The surface that this binder covered, on an IPExxxVDY family protein from Cytophagia, consisted of a helix bearing a tyrosine and a tryptophan, the loops on either side of it, and a second tyrosine on a nearby strand. The binder was a helical minibinder of 69 residues. All structures and binding outcomes described here were estimated by computation, and none was measured.

Target sequence: MKKSKLLIDYEFDFELLGLSASAKGYKLAWELNQVLGIQLVKQPDLVVGFKNNEEKSFSYYAYETQLNRLKMFKNRPSEGDPGKYFLIPEFPHYDFIILAAMEEQYAHQHLIQLIKPIASIQLVASIPLEGLKSKSNFIF

Starting binder sequence: SMSREELLARIEELFAEIREIARRNPKISPAEFEEIEAFVREKIKTASVEEIRQLVRNLENFVEIIENQ

Backbone model:
């Protein structure tokens, strides 16, 4: 089944946030776990295809229960050309991407308010899904 | 349930485990772990038993995180 067909059949049930942050991924995962009371765990890298049959891998952490899903991805590849490929190429200035499908107490604006005080985070902002060509990278 | 003293001893065990993992894995920054250790040691001074129990769970999860780097 082609990736584009999956997008037609699929409703996006999550929100995306962009983070500018000075910490390494494992440290930021620790900080999110402390602040949100969750247990992010490192996952095998997400492999994303690009033009010319190039594949790049992106590290990420995930937490999932019946009611809550949160993932944090590095926006640049684990290896390869760090200046050319991004998980969300439309926003190359974010260091990390958060995918969240959370209960109402962690809904969109509340999640930003909880995360914003983390000292290593310089900026946190919503990434709208409308018009985001890279949103299919998060269907896996 | 674990007492305060047992939880503190568990935290010291987890610090030792994290240091050993970090010693073998150059991807783990000693400075970043030192910041985590300092945070935990300061928080313990005023933490309730319940807060210390949560710190233990968070450190156990952190071990899993850095084992998978």

The binder met the target with its second and third helices and adjoining loops. Its Ile36, Phe39, Val40, Asn58 and Leu59 gathered around target Trp30, its Ile28, Glu32, Ile65, Ile66 and Gln69 lay against target Tyr26, and its Phe62 touched both rings. Each mutant carried one edit and was compared with the running best, initially the starting design.

## Mutant 1: position 40

With methionine in place of Val40, in the binder's second helix, predicted binding to the target was far worse. Valine had rested against target Trp30, whereas the mutant could not be placed on the target with confidence. A compact, branched side chain probably fitted beside the indole ring where a longer one could not. Val40 was kept.

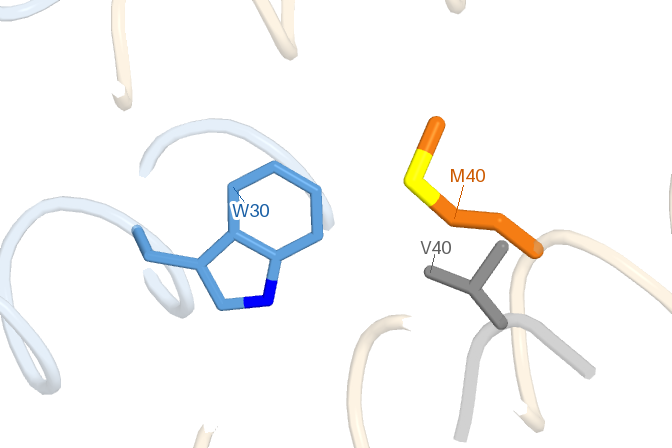
Methionine (orange) in place of binder Val40 (gray), with target Trp30 (blue). Each close-up shows one of several predicted models, with close polar atoms joined by dashes; the description keeps to bonds found in a majority of the models.

## Mutant 2: position 29

Valine in place of Ser29, in the loop before the binder's second helix, was evaluated next, and the result was predicted to bind about as tightly as the running best. The hydrogen bond to target Tyr26 survived, being made by the backbone. Valine added a contact with target Lys24, while binder Lys27 lost its backbone hydrogen bond to that residue, and the two changes may have cancelled. Serine stayed.

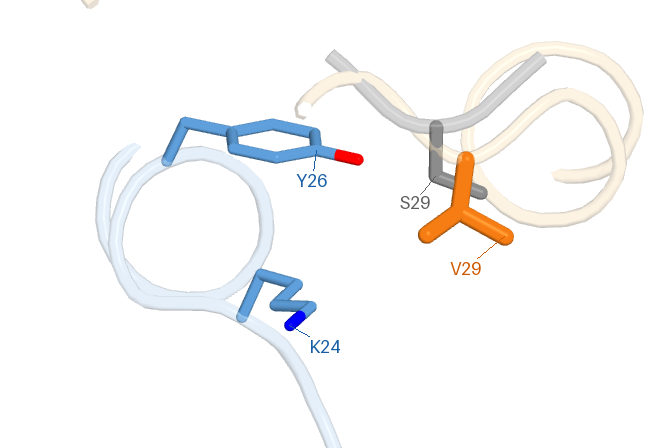
Valine in place of binder Ser29, with target Lys24 and Tyr26.

## Mutant 3: position 65

Valine in place of Ile65, in the binder's third helix, appeared to impair modelled binding. Both side chains lay against target Tyr26 and Tyr61, so the partners were unchanged. Valine is one carbon smaller, however, and presumably filled the space by the two rings less completely. Isoleucine was retained.

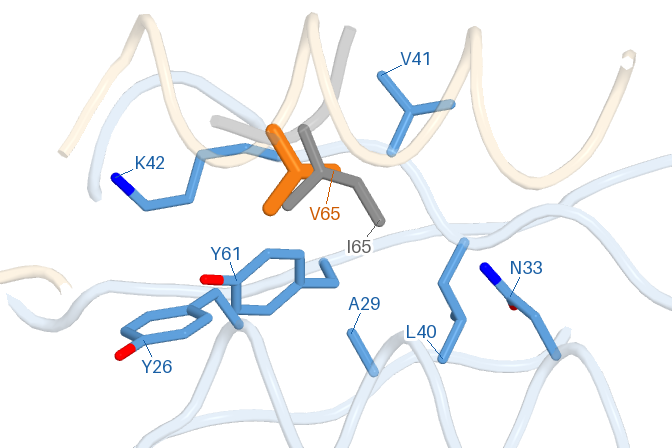
Valine in place of binder Ile65, with target Tyr26, Tyr61 and their neighbors.

## Mutant 4: position 64

The mutant with valine in place of binder Glu64 was compared with the running best, and its predicted binding was judged about equivalent. From the third helix, glutamate had only grazed target Val41, and valine did no more. A hydrophobic group so far out at the rim probably buried too little surface to matter. The edit was set aside.

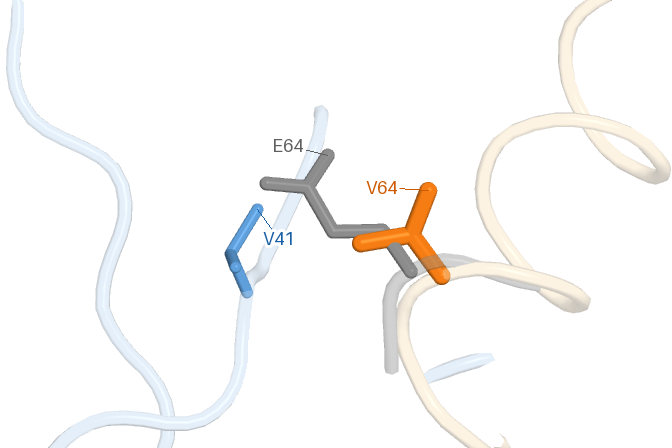
Valine in place of binder Glu64, with target Val41.

## Mutant 5: position 32

Putting arginine in place of Glu32, in the binder's second helix, seemed to hurt predicted binding severely. Glutamate had formed hydrogen bonds with target Tyr26 and the backbone of target Lys24, and had lain against the target's Tyr26 and Lys27. No reliable arrangement of the complex emerged with arginine. A longer, positive side chain was probably ill suited to a site flanked by lysines, and it could not take over the carboxylate's role as a hydrogen bond acceptor. The edit was dropped.

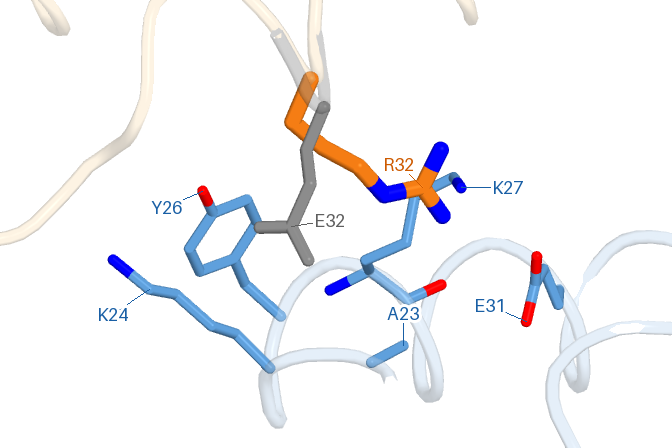
Arginine in place of binder Glu32, laid onto the earlier design's pose, with target Lys24, Tyr26, Lys27 and their neighbors.

## Mutant 6: position 29

The mutant with alanine in place of binder Ser29 was expected to bind about as well as the running best. Removing the hydroxyl left the backbone hydrogen bond to target Tyr26 intact. The similar results for serine, valine and alanine suggested that this loop position worked mainly through its main chain. Serine again stayed.

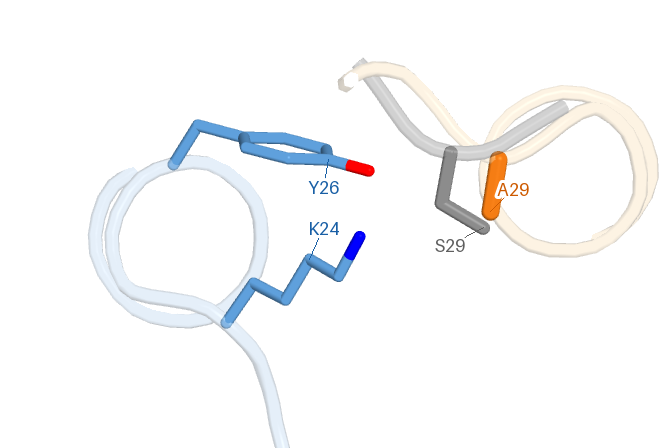
Alanine in place of binder Ser29, with target Lys24 and Tyr26.

## Mutant 7: position 61

With threonine in place of Asn61, in the binder's third helix, predicted binding was better. Asparagine had touched target Gln39 and formed a hydrogen bond with the backbone of target Leu40. Threonine kept the first contact and gave up the second, so the contacts alone did not explain the gain. Its compact shape may have sat more easily against this target loop. The mutant became the running best, and Thr61 was carried forward.

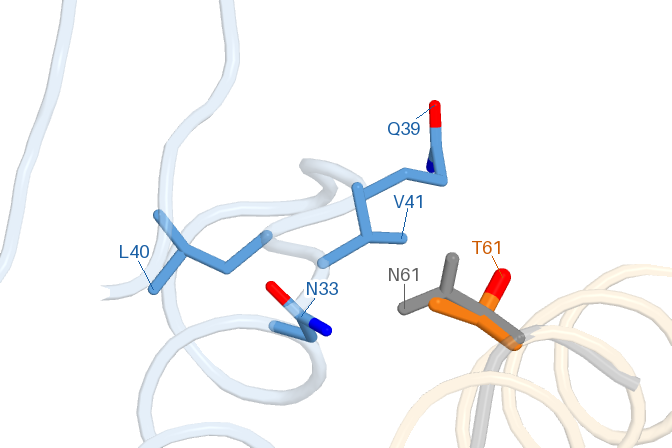
Threonine in place of binder Asn61, with target Asn33, Gln39, Leu40 and Val41.

## Mutant 8: position 64

Valine in place of binder Glu64 was evaluated again, now alongside Thr61, and the result was predicted to bind about as tightly as the running best. In this background glutamate lay against target Val41, which valine only brushed. Contacts of binder Glu32 with target Lys24 and of binder Asn68 with target Lys42 also lapsed, apparently at little cost. Glu64 remained.

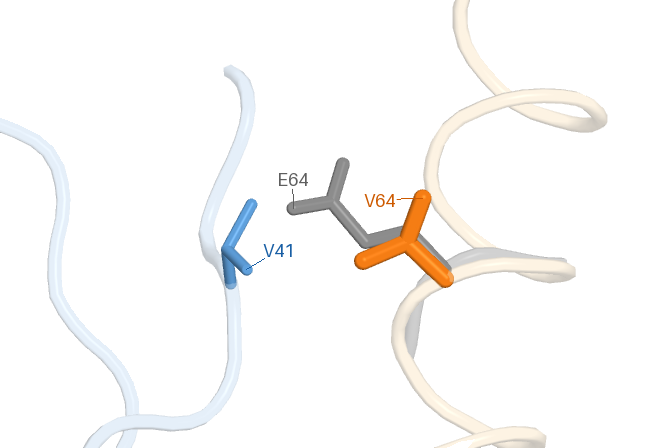
Valine in place of binder Glu64, shown beside target Val41.

## Mutant 9: position 61

Glutamine in place of binder Thr61 appeared to impair computed binding greatly. It restored the hydrogen bond to the backbone of target Leu40 but lost the contact with target Gln39. Binder Glu64 also left target Val41, while binder Phe39 regained contact with target Trp30. Both amides at position 61 had thus made the hydrogen bond, and both fared worse than threonine, which suggested that a compact fit mattered more. Thr61 was kept.

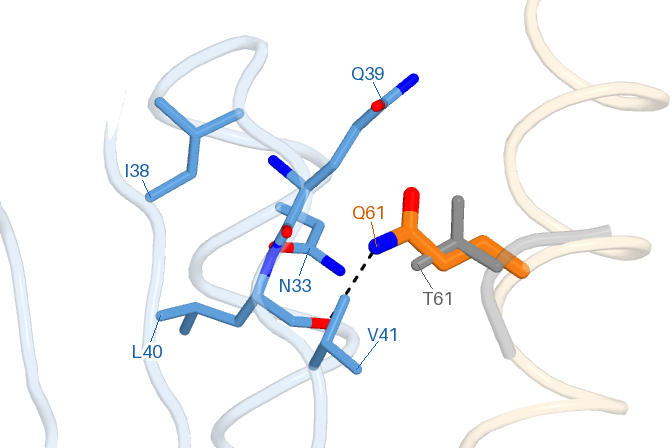
Glutamine in place of binder Thr61, with target Gln39, Leu40, Val41 and their neighbors.

## Mutant 10: position 57

The mutant with glutamine in place of Arg57, in the binder's third helix, was set against the running best, and its modelled binding was judged much the same. Arginine had scarcely reached target Gln39, whereas glutamine settled against it. The closer contact between polar side chains seemed to add little, and the edit was not adopted.

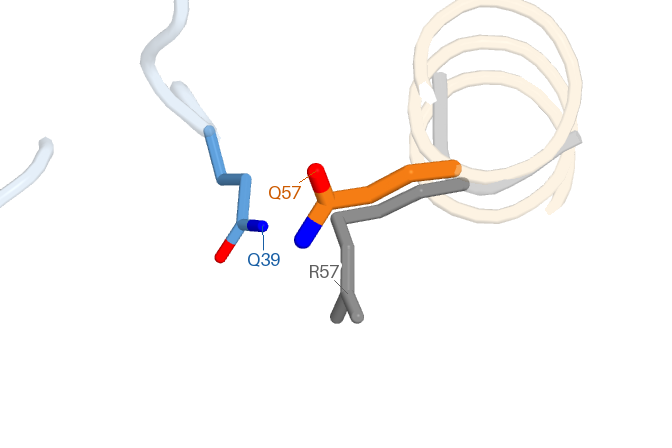
Glutamine in place of binder Arg57, with target Gln39.

## Mutant 11: position 36

Putting phenylalanine in place of Ile36, in the binder's second helix, seemed to do great harm to predicted binding. Isoleucine had nestled against target Lys27 and Trp30. The mutant sat differently on the target, with its new ring against target Tyr26 instead. The original space probably could not hold a rigid aromatic group, however hydrophobic. Ile36 was retained.

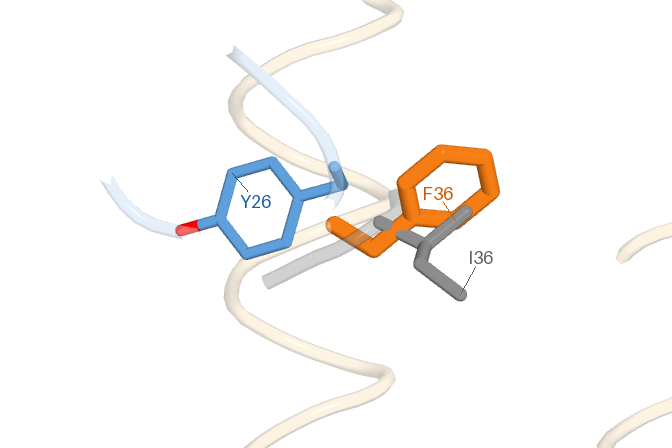
Phenylalanine in place of binder Ile36, with the old binder laid onto the new pose and target Tyr26 drawn.

## Mutant 12: position 65

The mutant with phenylalanine in place of binder Ile65 was expected to bind far less avidly than the running best. The ring still met the target's Tyr26 and Tyr61 and also reached its Ala29, Leu40 and Val41. Yet binder Thr61, Glu64 and Asn68 lost their respective contacts with target Gln39, Val41 and Lys42, as though the ring had wedged the third helix away from the loop. With valine apparently too small and phenylalanine too large, isoleucine stayed.

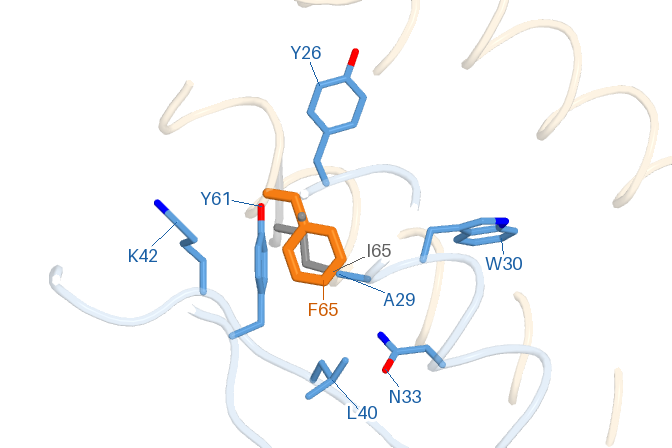
Phenylalanine in place of binder Ile65, with target Tyr26, Ala29, Leu40, Tyr61 and their neighbors.

## Mutant 13: position 62

With alanine in place of Phe62, in the binder's third helix, predicted binding was far worse. Phenylalanine had spanned target Tyr26 and Trp30, but alanine only skimmed the tryptophan, and binder Thr61 lost touch with target Gln39. Removing the ring probably left a hollow in the middle of the interface. The edit was rejected.

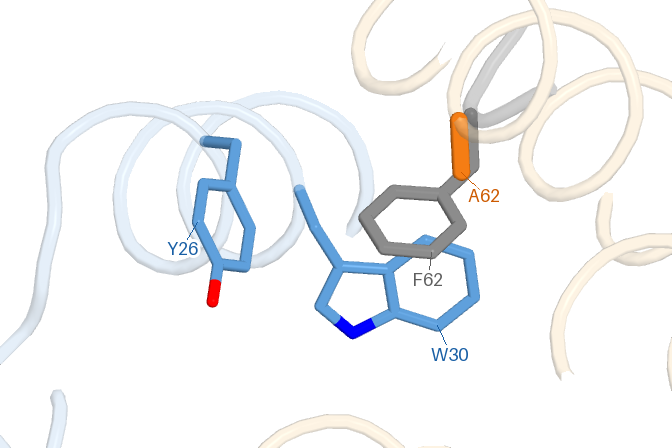
Alanine in place of binder Phe62, with target Tyr26 and Trp30.

## Mutant 14: position 28

Leucine in place of Ile28, in the loop before the binder's second helix, was evaluated, and the result was predicted to be about as tight a binder as the running best. Both isomers leaned on target Tyr26. Binder Phe33 gained a contact with that ring, while binder Glu32 lost one with target Lys24. The loop seemed able to accommodate either shape, and Ile28 remained.

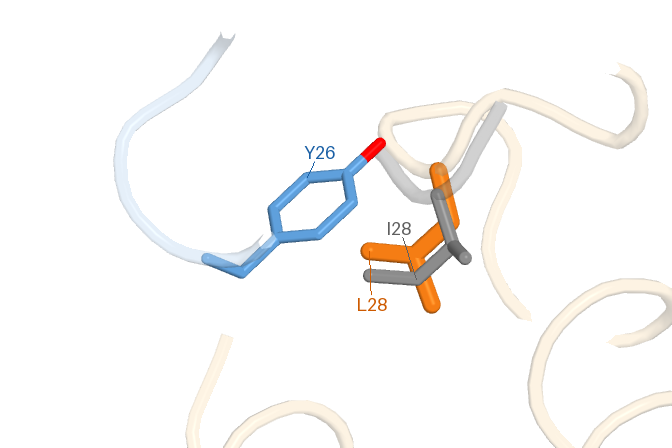
Leucine in place of binder Ile28, with target Tyr26.

## Mutant 15: position 64

Histidine in place of binder Glu64 appeared to have no appreciable effect on modelled binding. It lay against target Val41 as glutamate had done. Together with the valine mutants, this suggested that the position required neither a negative charge nor a particular shape. Glutamate was kept.

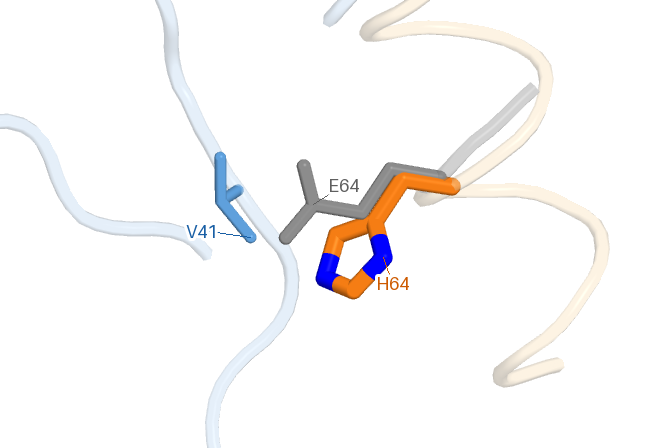
Histidine in place of binder Glu64, with target Val41.

## Mutant 16: position 62

The mutant with valine in place of binder Phe62 was compared with the running best, and its predicted binding was judged far worse. Valine reached target Trp30 but not Tyr26. Binder Thr61, Asn68 and Gln69 came away from target Gln39, Lys42 and Tyr26 respectively, and an added contact between binder Phe39 and target Trp30 did not compensate. Like alanine, valine was probably too small to bridge the two rings. Phe62 stayed.

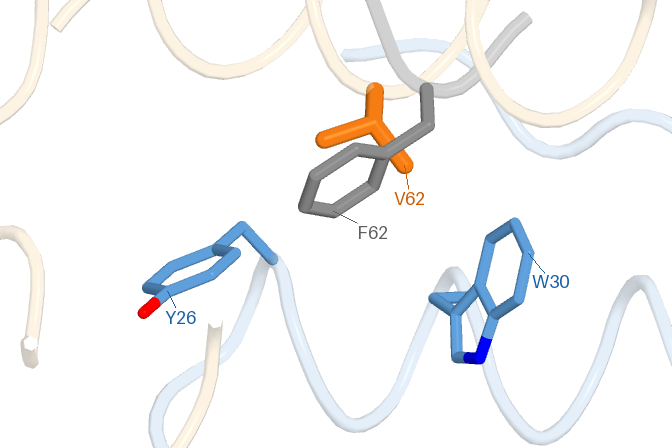
Valine in place of binder Phe62, with target Tyr26 and Trp30.

## Mutant 17: position 32

Putting aspartate in place of binder Glu32 seemed to help predicted binding. Aspartate kept the hydrogen bond to target Tyr26 and the contacts with target Tyr26 and Lys27, but no longer lay against target Lys24. No new contact accounted for the gain. Unlike arginine, it preserved the negative charge near the lysines, and its shorter chain may have had less freedom to lose on binding. This mutant became the running best.

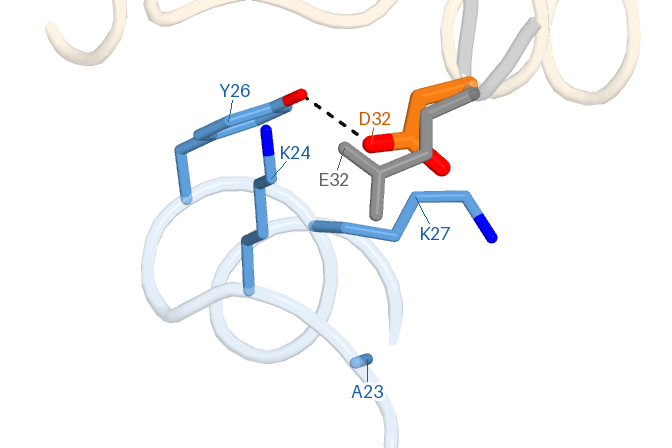
Aspartate in place of binder Glu32, with target Ala23, Lys24, Tyr26 and Lys27.

## Mutant 18: position 39

The mutant with threonine in place of Phe39, in the binder's second helix, was expected to bind about as well as the running best. By this stage the ring made only glancing contact with target Trp30 and Gln34, and threonine made no consistent contact at all. There had apparently been little to lose. The edit was not carried forward.

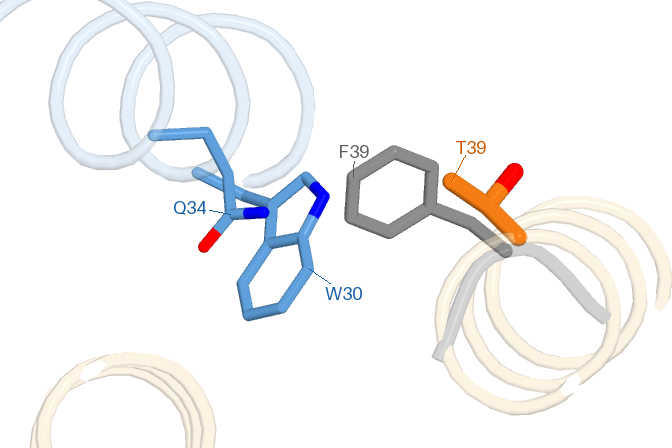
Threonine in place of binder Phe39, with target Trp30 and Gln34.

## The resulting design and its site

The best design overall was mutant 17, with aspartate in place of Glu32 and threonine in place of Asn61. Its interface was modelled with confidence, and its predicted binding was far better than that of the start.

Final binder sequence: SMSREELLARIEELFAEIREIARRNPKISPADFEEIEAFVREKIKTASVEEIRQLVRNLETFVEIIENQ

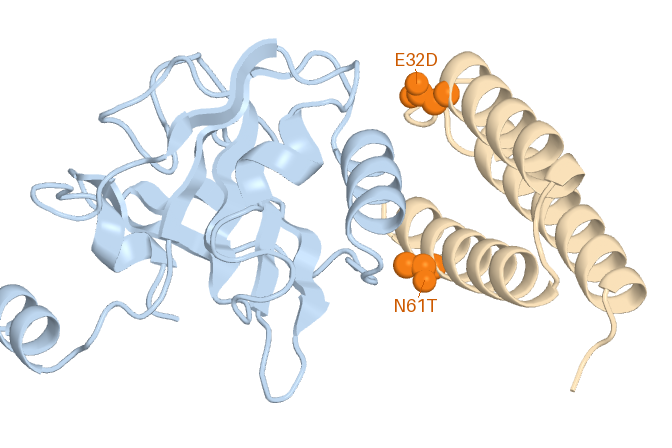
The whole final complex, with the target pale blue, the binder pale orange and the side chains that differ from the start as orange spheres.

The predictions favored a closely fitted hydrophobic core around target Tyr26 and Trp30. On the binder, this meant an aromatic ring at position 62 to span both, isoleucine at 36 and valine at 40 against the tryptophan, and isoleucine at 65 against target Tyr26 and Tyr61. Beside that core they favored a short acidic side chain at binder position 32, near target Lys24 and Lys27, and a compact threonine at 61, against target Gln39. Binder positions 28, 29, 39, 57 and 64 tolerated the substitutions tried.

The changes to avoid, according to the same predictions, were longer or bulkier side chains at binder positions 36, 40, 61 and 65, smaller ones at 62 and 65, and a long, positive one at 32. This target appeared to want side chains of the size its surface could accommodate more than it wanted additional contacts or hydrogen bonds.